Editing a minibinder against a type III secretion system chaperone

The binder covered a surface built from β-strands on its target, a type III secretion system chaperone from Hydrogenophaga. That surface offered an exposed strand edge, where another strand could pair, and a neighboring hydrophobic patch bordered by charged side chains. All structures and outcomes described here were predicted by computation, and none was measured.

Target sequence: MDADIIEDCLQRAAELSTVWAVVREQNEDGDAWIVVLEDESLLDVEHDPESGRLVLRTKLGQITQADTRAVFNDLLVRCASAFELPRIGMGPEHRYELLASWPIDPMQIDGLTALLNRVTTQARAWRDIVARPLNLDGSPLTCAQPLDTLALKA

Starting design, a minibinder of 69 residues: GMAVVYDKEKDTIRAVPEGKVPKEFLENVKEKVVDGRILKYNEKGAVMEAKSTEEARESIKDVVRFARQ

Modelled complex:
């Protein structure tokens, strides 16, 4: 798929979403974009030509304290038992990220718009949890309380 | 190095190698200081240079803020 066609899809989807900007990266490694969300956070978008998909990644934050990280990881696993989670992984240096993908279809721009809006909402909610996986009294958060799970689920 | 370029006519933003910024964005520029860095602008758009990947991502945010004022 031509990168200019993909970029047009992103820009058209962005016009009907909460996206502030689509920035094309000119790299030798392939076709990639940075989407700037309305909260000024960045969404990395990369074309995977083998699958015919856009792969979307956004950073949720870093948890360097091992005890705090264990609490967050336990919460993530417990929430997965309670509801369908978005794809969340831990990369190098204990940096969490949310991942999504879109099968590239220029005739289905509404699907991309919906995905951009959903990723924005999900990433914001999970960033708050990554930043503070403990209650003020130091007890672990639970997926049943005090969370509104609507923004957290896939 | 990299440069982040806002094209006002197209309302697009691109990150390009420093030497690949079109000349029209570099002529008759005014300057604005943003967090100790220089944003250059004219009637065609704006340019902000970056020396590292982290600086480039901050420059993107600054150029976007400028474009949306």
């Amino acid at each position: 798929m031509d990168a200019d066609i993909i970029e047009d899809c992103l820009q058209r989807a962005a016009e009907l979403s909460t996206v502030w900007a689509v920035v094309r990266e000119q790299n030798e490694d392939g076709d990639a974009w940075i989407v700037v969300l309305e909260d000024e956070s960045l969404l990395d978008v990369e074309h995977d030509p083998e699958s015919g998909r856009l792969v979307l990644r956004t950073k949720l934050g870093q948890i360097t304290q091992a005890d705090t990280r264990a609490v967050f990881n336990d919460l993530l696993v417990r929430c997965a038992s309670a509801f369908e989670l978005p794809r969340i992984g831990m990369g190098p240096e204990h940096r969490y990220e949310l991942l999504a993908s879109w099968p590239i279809d220029p005739m289905q721009i509404d699907g991309l718009t919906a995905l951009l809006n959903r990723v924005t909402t999900q990433a914001r909610a999970w960033r708050d949890i990554v930043a503070r996986p403990l209650n003020l009294d130091g007890s672990p958060l639970t997926c049943a309380q005090p969370l509104d799970t609507l923004a957290l689920k896939a | 190095g990299m440069a982040v370029v806002y094209d006002k006519e197209k309302d697009t933003i691109r990150a390009v190698p420093e030497g690949k910024v079109p000349k029209e964005f570099l002529e008759n520029v005014k300057e604005k200081v943003v967090d100790g860095r220089i944003l250059k602008y004219n009637e065609k758009g704006a340019v902000m240079e970056a020396k590292s990947t982290e600086e480039a991502r901050e420059s993107i945010k600054d150029v976007v803020r400028f474009a949306r004022q």

In the starting design, the binder's second strand ran along the target's strand edge. Binder Ile13 and Ala15 formed backbone hydrogen bonds with target Arg24, and Ala15 also bonded to target Gln26. The Ile13 side chain rested on target Val23, while binder Arg14 formed a salt bridge with target Glu7 and lay against the like-charged target Arg24.

The binder's first helix covered the patch. Its Ile60 met target Val23, its Lys61 met target Leu42, and its Val64 sat against target Trp20, Ala21 and Val36. Binder Arg57 lay across target Leu42 and paired with target Asp44, close to the positive charge of target Lys59. Binder Arg65 paired with target Glu40, and binder Arg68 hydrogen-bonded to the backbone of target Trp20. Each round edited the current lead, meaning the best binder so far, beginning with this design.

Round 1 combined Val16Tyr in the second strand with Arg65Met in the helix, and computed binding went down sharply. Val16 had only grazed target Gln26, whereas Arg65 had formed a salt bridge with target Glu40, which uncharged methionine cannot do. The variant could not be placed reliably on the target, so its new contacts were unknown. The lost charge, the bulky tyrosine or both could have been responsible.

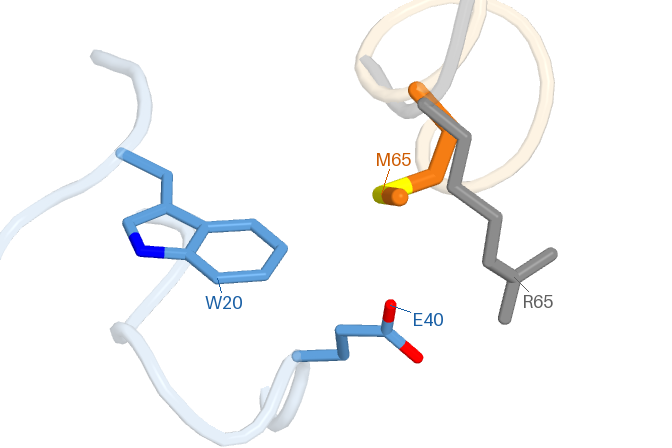
Arg65Met near target Trp20 and Glu40, with the old side chain in gray, the new one in orange and target residues in blue. Throughout, dashed lines are the polar contacts of just the one model drawn; a bond that most other predictions lack is treated as absent in the text.

Round 2 made the helix edits Ile60Ala and Lys61Arg, which were predicted to be severely damaging. The original residues had covered target Val23 and Leu42, respectively. Alanine offers much less hydrophobic surface than isoleucine, and arginine keeps lysine's charge but has a broader tip. Poorer packing was a plausible cause, although no dependable complex emerged to confirm it.

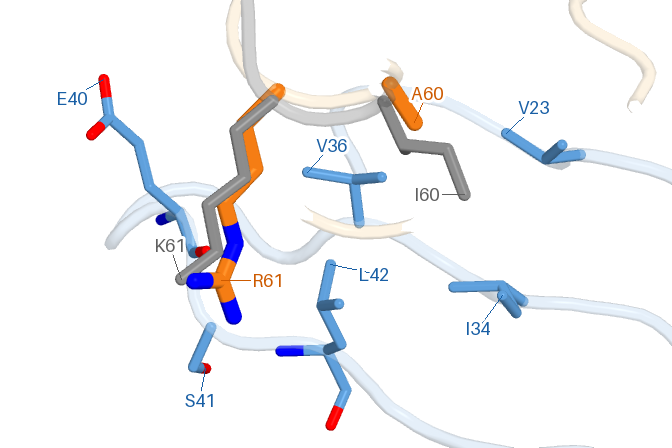
Lys61Arg and Ile60Ala, overlaid on the earlier design's pose, near target Val23, Ile34, Val36, Glu40 and Leu42.

In round 3, Ile60Phe and Arg68Leu made the design far less likely to bind, by the model. A rigid ring replaced the isoleucine that had met target Val23, and leucine could not supply arginine's side-chain hydrogen bond to target Trp20. The binder's position became uncertain, and the two effects could not be separated.

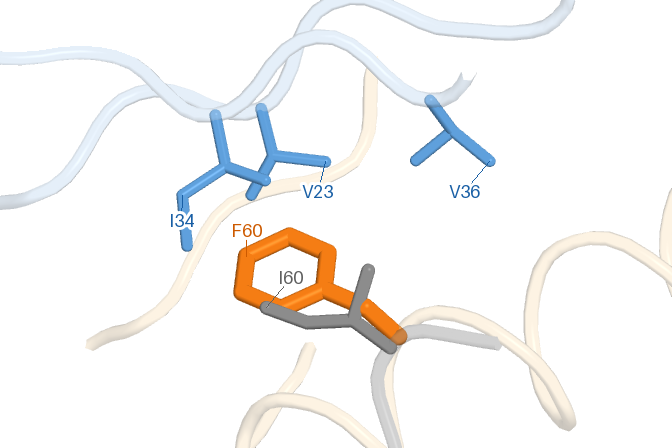
Ile60Phe, overlaid on the earlier design's pose, near target Val23, Ile34 and Val36.

Round 4 paired Arg14Lys with Val64Met and was predicted to be harmful. Lysine kept the charge that had paired with target Glu7, but with a shorter reach. Methionine put a long, flexible chain where compact valine had fitted against target Trp20, Ala21 and Val36. Either change of shape may have mattered, but there was no trustworthy arrangement to inspect.

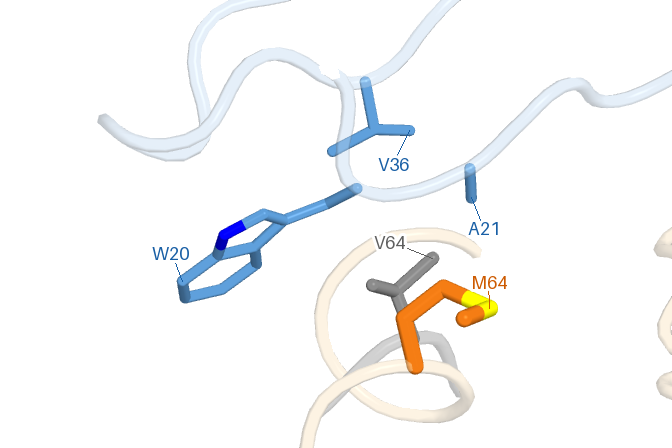
Val64Met, overlaid on the earlier design's pose, beside target Trp20, Ala21 and Val36.

With Arg57Ile and Arg65Val in round 5, computed binding went down. These helix arginines had formed salt bridges with target Asp44 and Glu40, and their hydrophobic replacements could form neither. Both new residues also branch at the β-carbon, which helices tend to disfavor. These explanations remained inferences, since the variant had no well-defined placement.

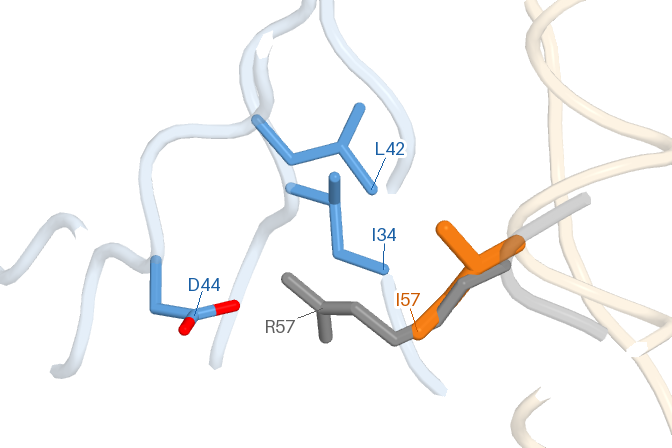
Arg57Ile near target Ile34, Leu42 and Asp44.

Round 6 tried Ala15Gly alone, and it was predicted to be deleterious. Ala15 had paired through its backbone with target Arg24 and Gln26, but the variant's contacts could not be established. Glycine can make the same hydrogen bonds, so the cost may have come from its flexibility, which makes a strand harder to hold in shape, or from the missing methyl group.

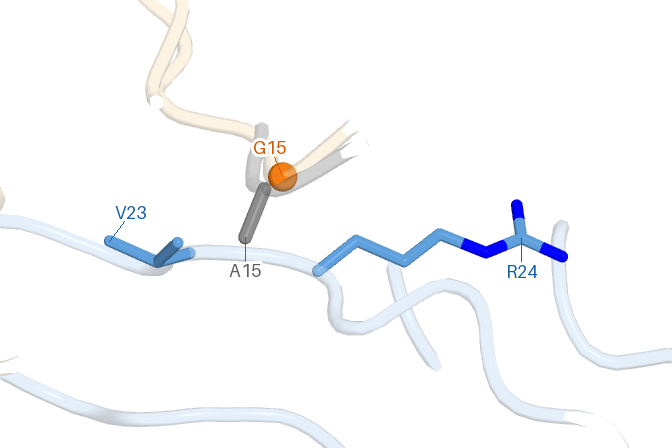
Ala15Gly, overlaid on the earlier design's pose, beside target Val23 and Arg24.

Lys61Tyr, in round 7, left the design less likely to bind, by the model. Lysine had lain against target Leu42, and its flexible hydrocarbon stem and positive tip suit a hydrophobic spot with acidic neighbors. A stiff, neutral ring may have fitted less well, though its position was unresolved.

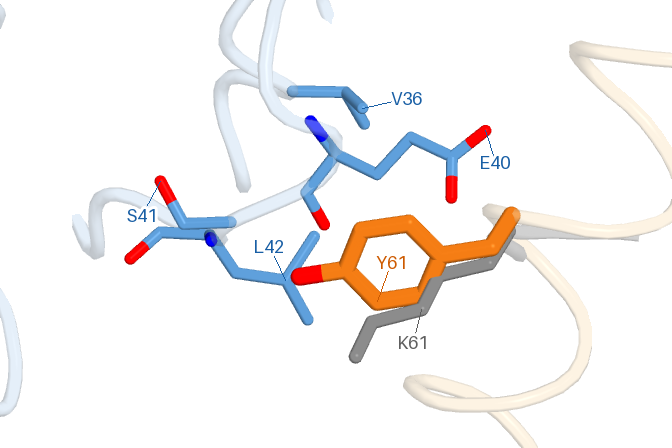
Lys61Tyr, overlaid on the earlier design's pose, near target Val36, Glu40, Ser41 and Leu42.

Round 8 brought Arg57Ala and Arg68Lys, a pair predicted to be damaging. Alanine removed the side chain that had reached target Leu42 and Asp44, and lysine shortened the one that had bonded to the backbone of target Trp20. No reliable complex showed which mattered more. The starting design remained the current lead.

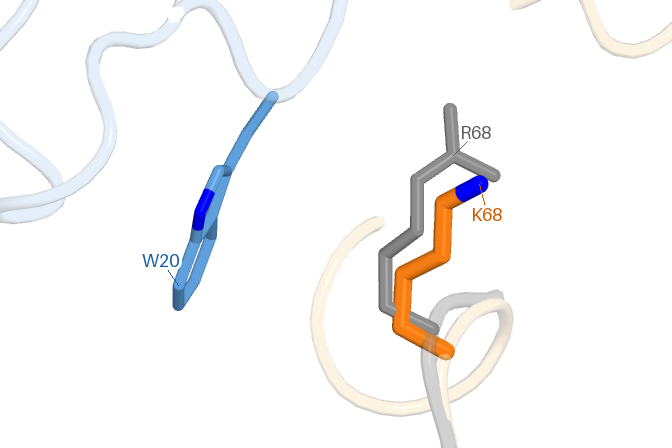
Arg68Lys, overlaid on the earlier design's pose, beside target Trp20.

Round 9 tried Val16Ile alone, and computed binding went up sharply. Where valine had only brushed target Gln26, isoleucine packed against it. Isoleucine keeps the β-branching that suits a strand and adds one carbon, so it probably closed a small gap without disturbing the backbone. This variant became the current lead.

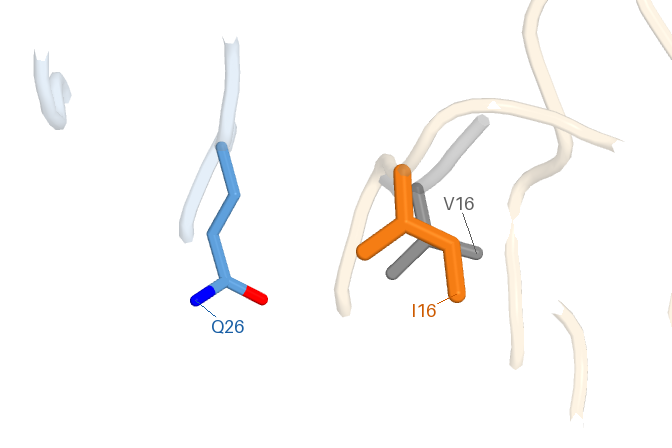
Val16Ile beside target Gln26.

Round 10 made the strand edits Ile13Leu and Arg14Lys, which were predicted to be very harmful. Leucine preserved both the contact with target Val23 and the backbone pairing with target Arg24. Lysine lost the salt bridge to target Glu7 and only skimmed target Val23 and Arg24. That cast suspicion on Arg14Lys, also present in round 4, but neither round isolated it. Both edits were dropped.

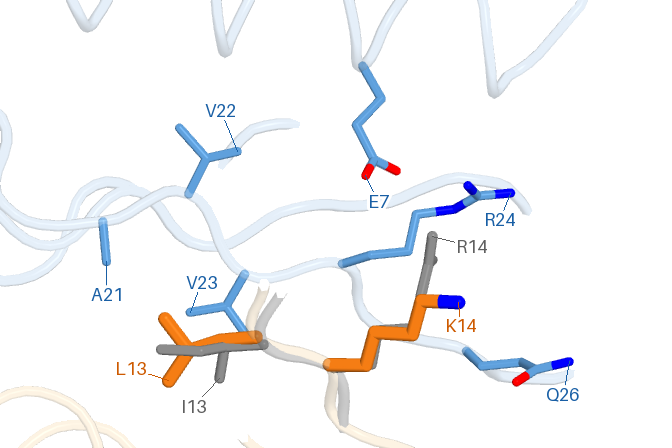
Ile13Leu and Arg14Lys near target Glu7, Val23 and Arg24.

In round 11, the helix edits Ala56Phe and Arg65Lys were predicted to be advantageous. Ala56 had made no consistent contact, whereas phenylalanine reached target Glu25 and Ile34. Lysine kept the salt bridge with target Glu40 and also packed against that residue and target Trp20. Meanwhile, binder Ile60 traded target Val23 for target Ile34. Wider packing with no loss of charge probably explained the gain, though neither edit could be credited alone. Both joined Val16Ile in the current lead.

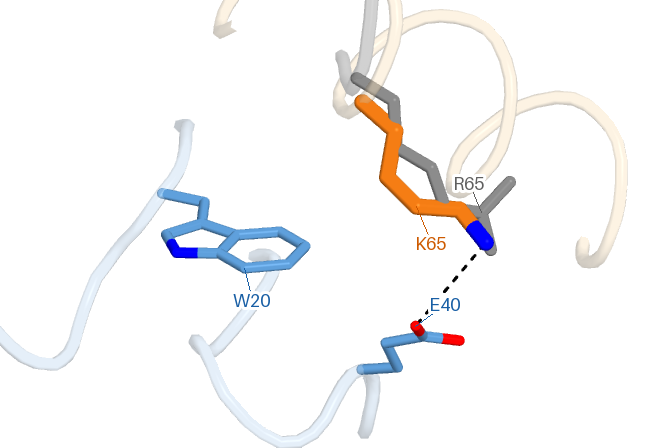
Arg65Lys beside target Trp20 and Glu40.

Ala15Thr and Arg57Lys followed in round 12, and computed binding went down steeply. Threonine kept alanine's backbone pairing with target Arg24 and its contact with target Glu25, but its hydrogen bond to target Gln26 was no longer backbone to backbone. Lysine retained target Leu42 and Asp44 as partners and added target Ile34. Elsewhere, binder Ile16 lost target Gln26, and binder Phe56 lost target Glu25 and Ile34. The cost seemed to lie partly in this disturbance of neighbors, and the pair was discarded.

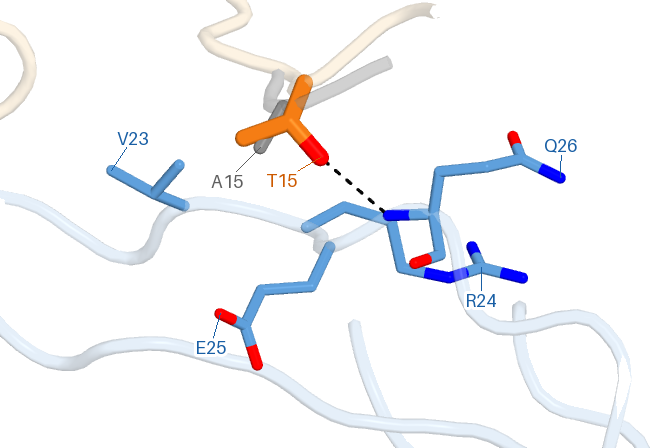
Ala15Thr alongside target Val23, Arg24, Glu25 and Gln26.

Round 13 introduced Val29Thr in a loop and Glu49Ile in the fifth strand, which together were predicted to be neutral. Neither position made a lasting contact with the target before or after, consistent with the lack of effect. The current lead stayed as it was.

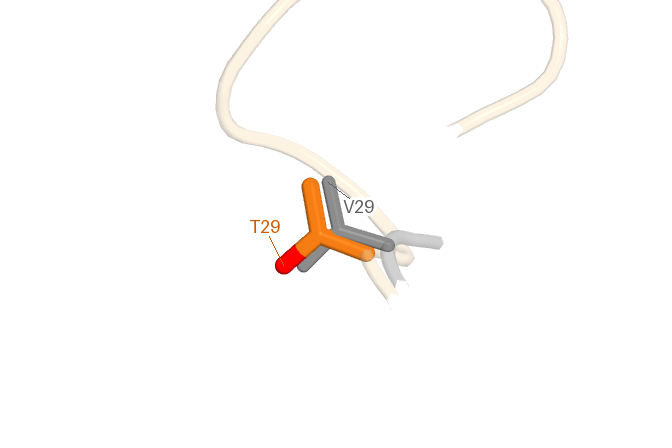
Val29Thr, with no target residue close enough to be drawn.

Round 14 tried Ile13Arg alone, making the design far less likely to bind, by the model. Isoleucine's contact with target Val23 and backbone pairing with target Arg24 gave way to a glancing touch on target Ala21. The binder shifted, separating its Ile16 from target Gln26 and its Lys61 from target Glu40. In this variant, the long, charged side chain appeared to unsettle the strand pairing, and the current lead was retained.

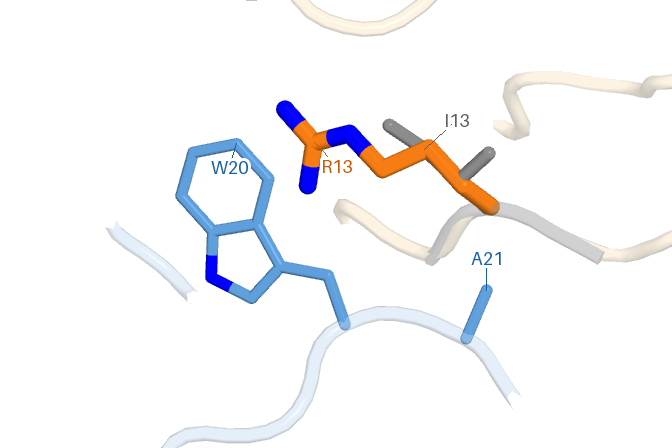
Ile13Arg near target Trp20 and Ala21, with the old binder overlaid on the new pose.

Arg57His and Lys65Tyr, in round 15, were predicted to be strongly deleterious. The old side chains had paired with target Asp44 and Glu40. Histidine is shorter than arginine and mostly uncharged at neutral pH, and tyrosine is neutral, so both salt bridges were probably lost. The prediction was too uncertain to show any new contacts, and neither edit was kept.

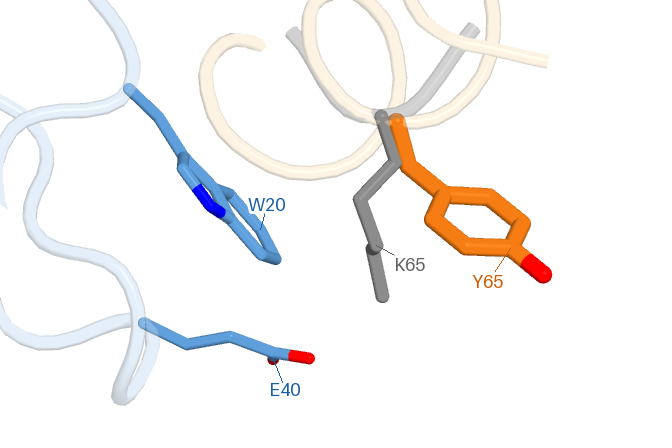
Lys65Tyr, overlaid on the earlier design's pose, near target Trp20 and Glu40.

Round 16 placed Arg57Tyr and Lys65Phe at the same positions, and computed binding went down by a wide margin. Tyrosine lay against target Ile34 and Leu42, but offered target Asp44 a hydrogen bond in place of a salt bridge. Phenylalanine lost target Glu40 and scarcely reached target Trp20. The rings apparently could not make up for the missing charges, and the current lead stood.

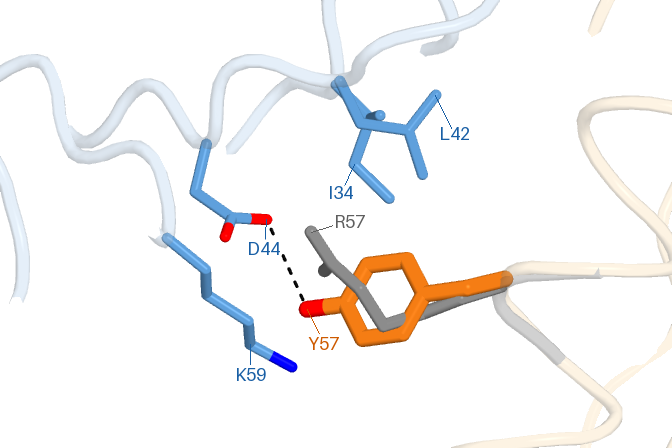
Arg57Tyr among target Ile34, Leu42, Asp44 and Lys59.

Round 17 combined Ile13Arg with Glu49Ile and was predicted to be beneficial. This time arginine kept isoleucine's contact with target Val23 and its backbone pairing with target Arg24. Binder Ile49 still had no regular contact with the target, while binder Arg68 gained packing against target Trp20. The contacts did not explain why Glu49Ile reversed the outcome of round 14, although an indirect effect on the binder's fold was possible. Both edits entered the current lead.

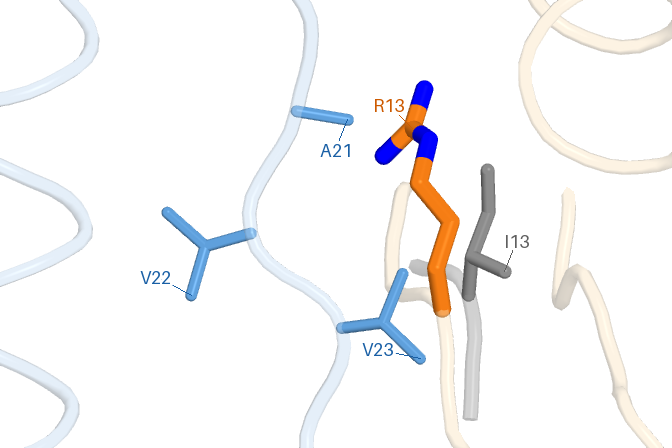
Ile13Arg beside target Ala21, Val22 and Val23.

Round 18 made Lys61Ala and Lys65Glu, which were predicted to be highly damaging. Lys61 had rested on target Glu40 and Leu42, and Lys65 had met target Trp20 while pairing with target Glu40. Alanine removed most of one side chain, and glutamate reversed the charge of the other. Lost packing and repulsion were likely causes, though the variant could not be positioned with confidence. It was set aside.

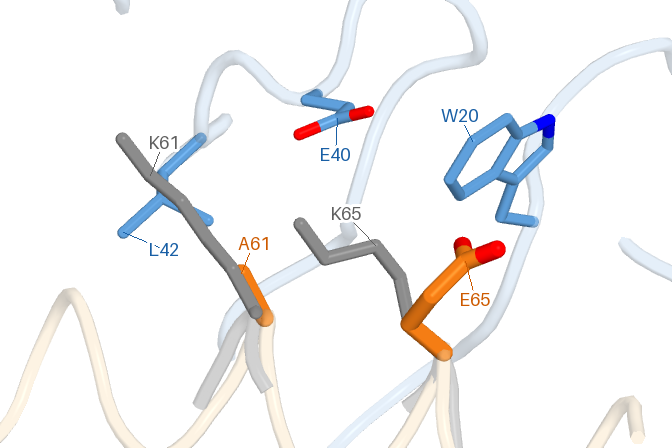
Lys65Glu and Lys61Ala, overlaid on the earlier design's pose, near target Trp20, Glu40 and Leu42.

The best design overall came from round 17 and carried Ile13Arg, Val16Ile, Glu49Ile, Ala56Phe and Arg65Lys. By the model, it was far more likely to bind than the starting design, and its interface was predicted with confidence.

Final design: GMAVVYDKEKDTRRAIPEGKVPKEFLENVKEKVVDGRILKYNEKGAVMIAKSTEEFRESIKDVVKFARQ

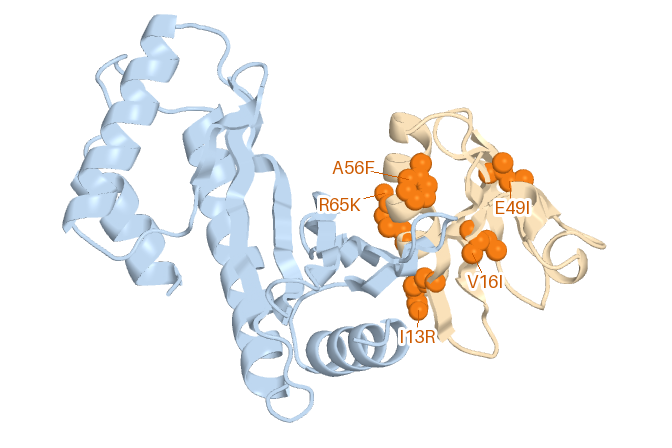
The whole final complex, with the target in pale blue, the binder in pale orange and the side chains that differ from the start as orange spheres.

Along the target's strand edge, the predictions favored backbone pairing from binder positions 13 and 15 to target Arg24 and Gln26. Alanine was preferred at 15. Position 13 suited a side chain that rested on target Val23, either isoleucine or, only in company with Glu49Ile, arginine. Isoleucine at 16 gave the only gain traced to a single edit, and arginine looked the safer choice at 14, although neither was among the contacts identified in the final complex.

On the binder's helix, the predictions favored hydrophobic side chains over the patch: phenylalanine at 56 against target Glu25 and Ile34, isoleucine at 60 against target Val23 and Ile34, and compact valine at 64 against target Trp20, Ala21 and Val36. Around these they favored long, positive side chains that could pack as well as make polar contacts. Binder Arg57 served target Leu42 and Asp44, binder Lys61 and Lys65 met target Glu40, and binder Arg68 held target Trp20.

The predictions argued against glycine at binder position 15, tyrosine at 61 and arginine at 13 on its own. With less certainty, because the edits came in pairs, they also argued against resizing the side chains at 60 and 64, and against removing or reversing the positive charges that faced target Glu40 and Asp44.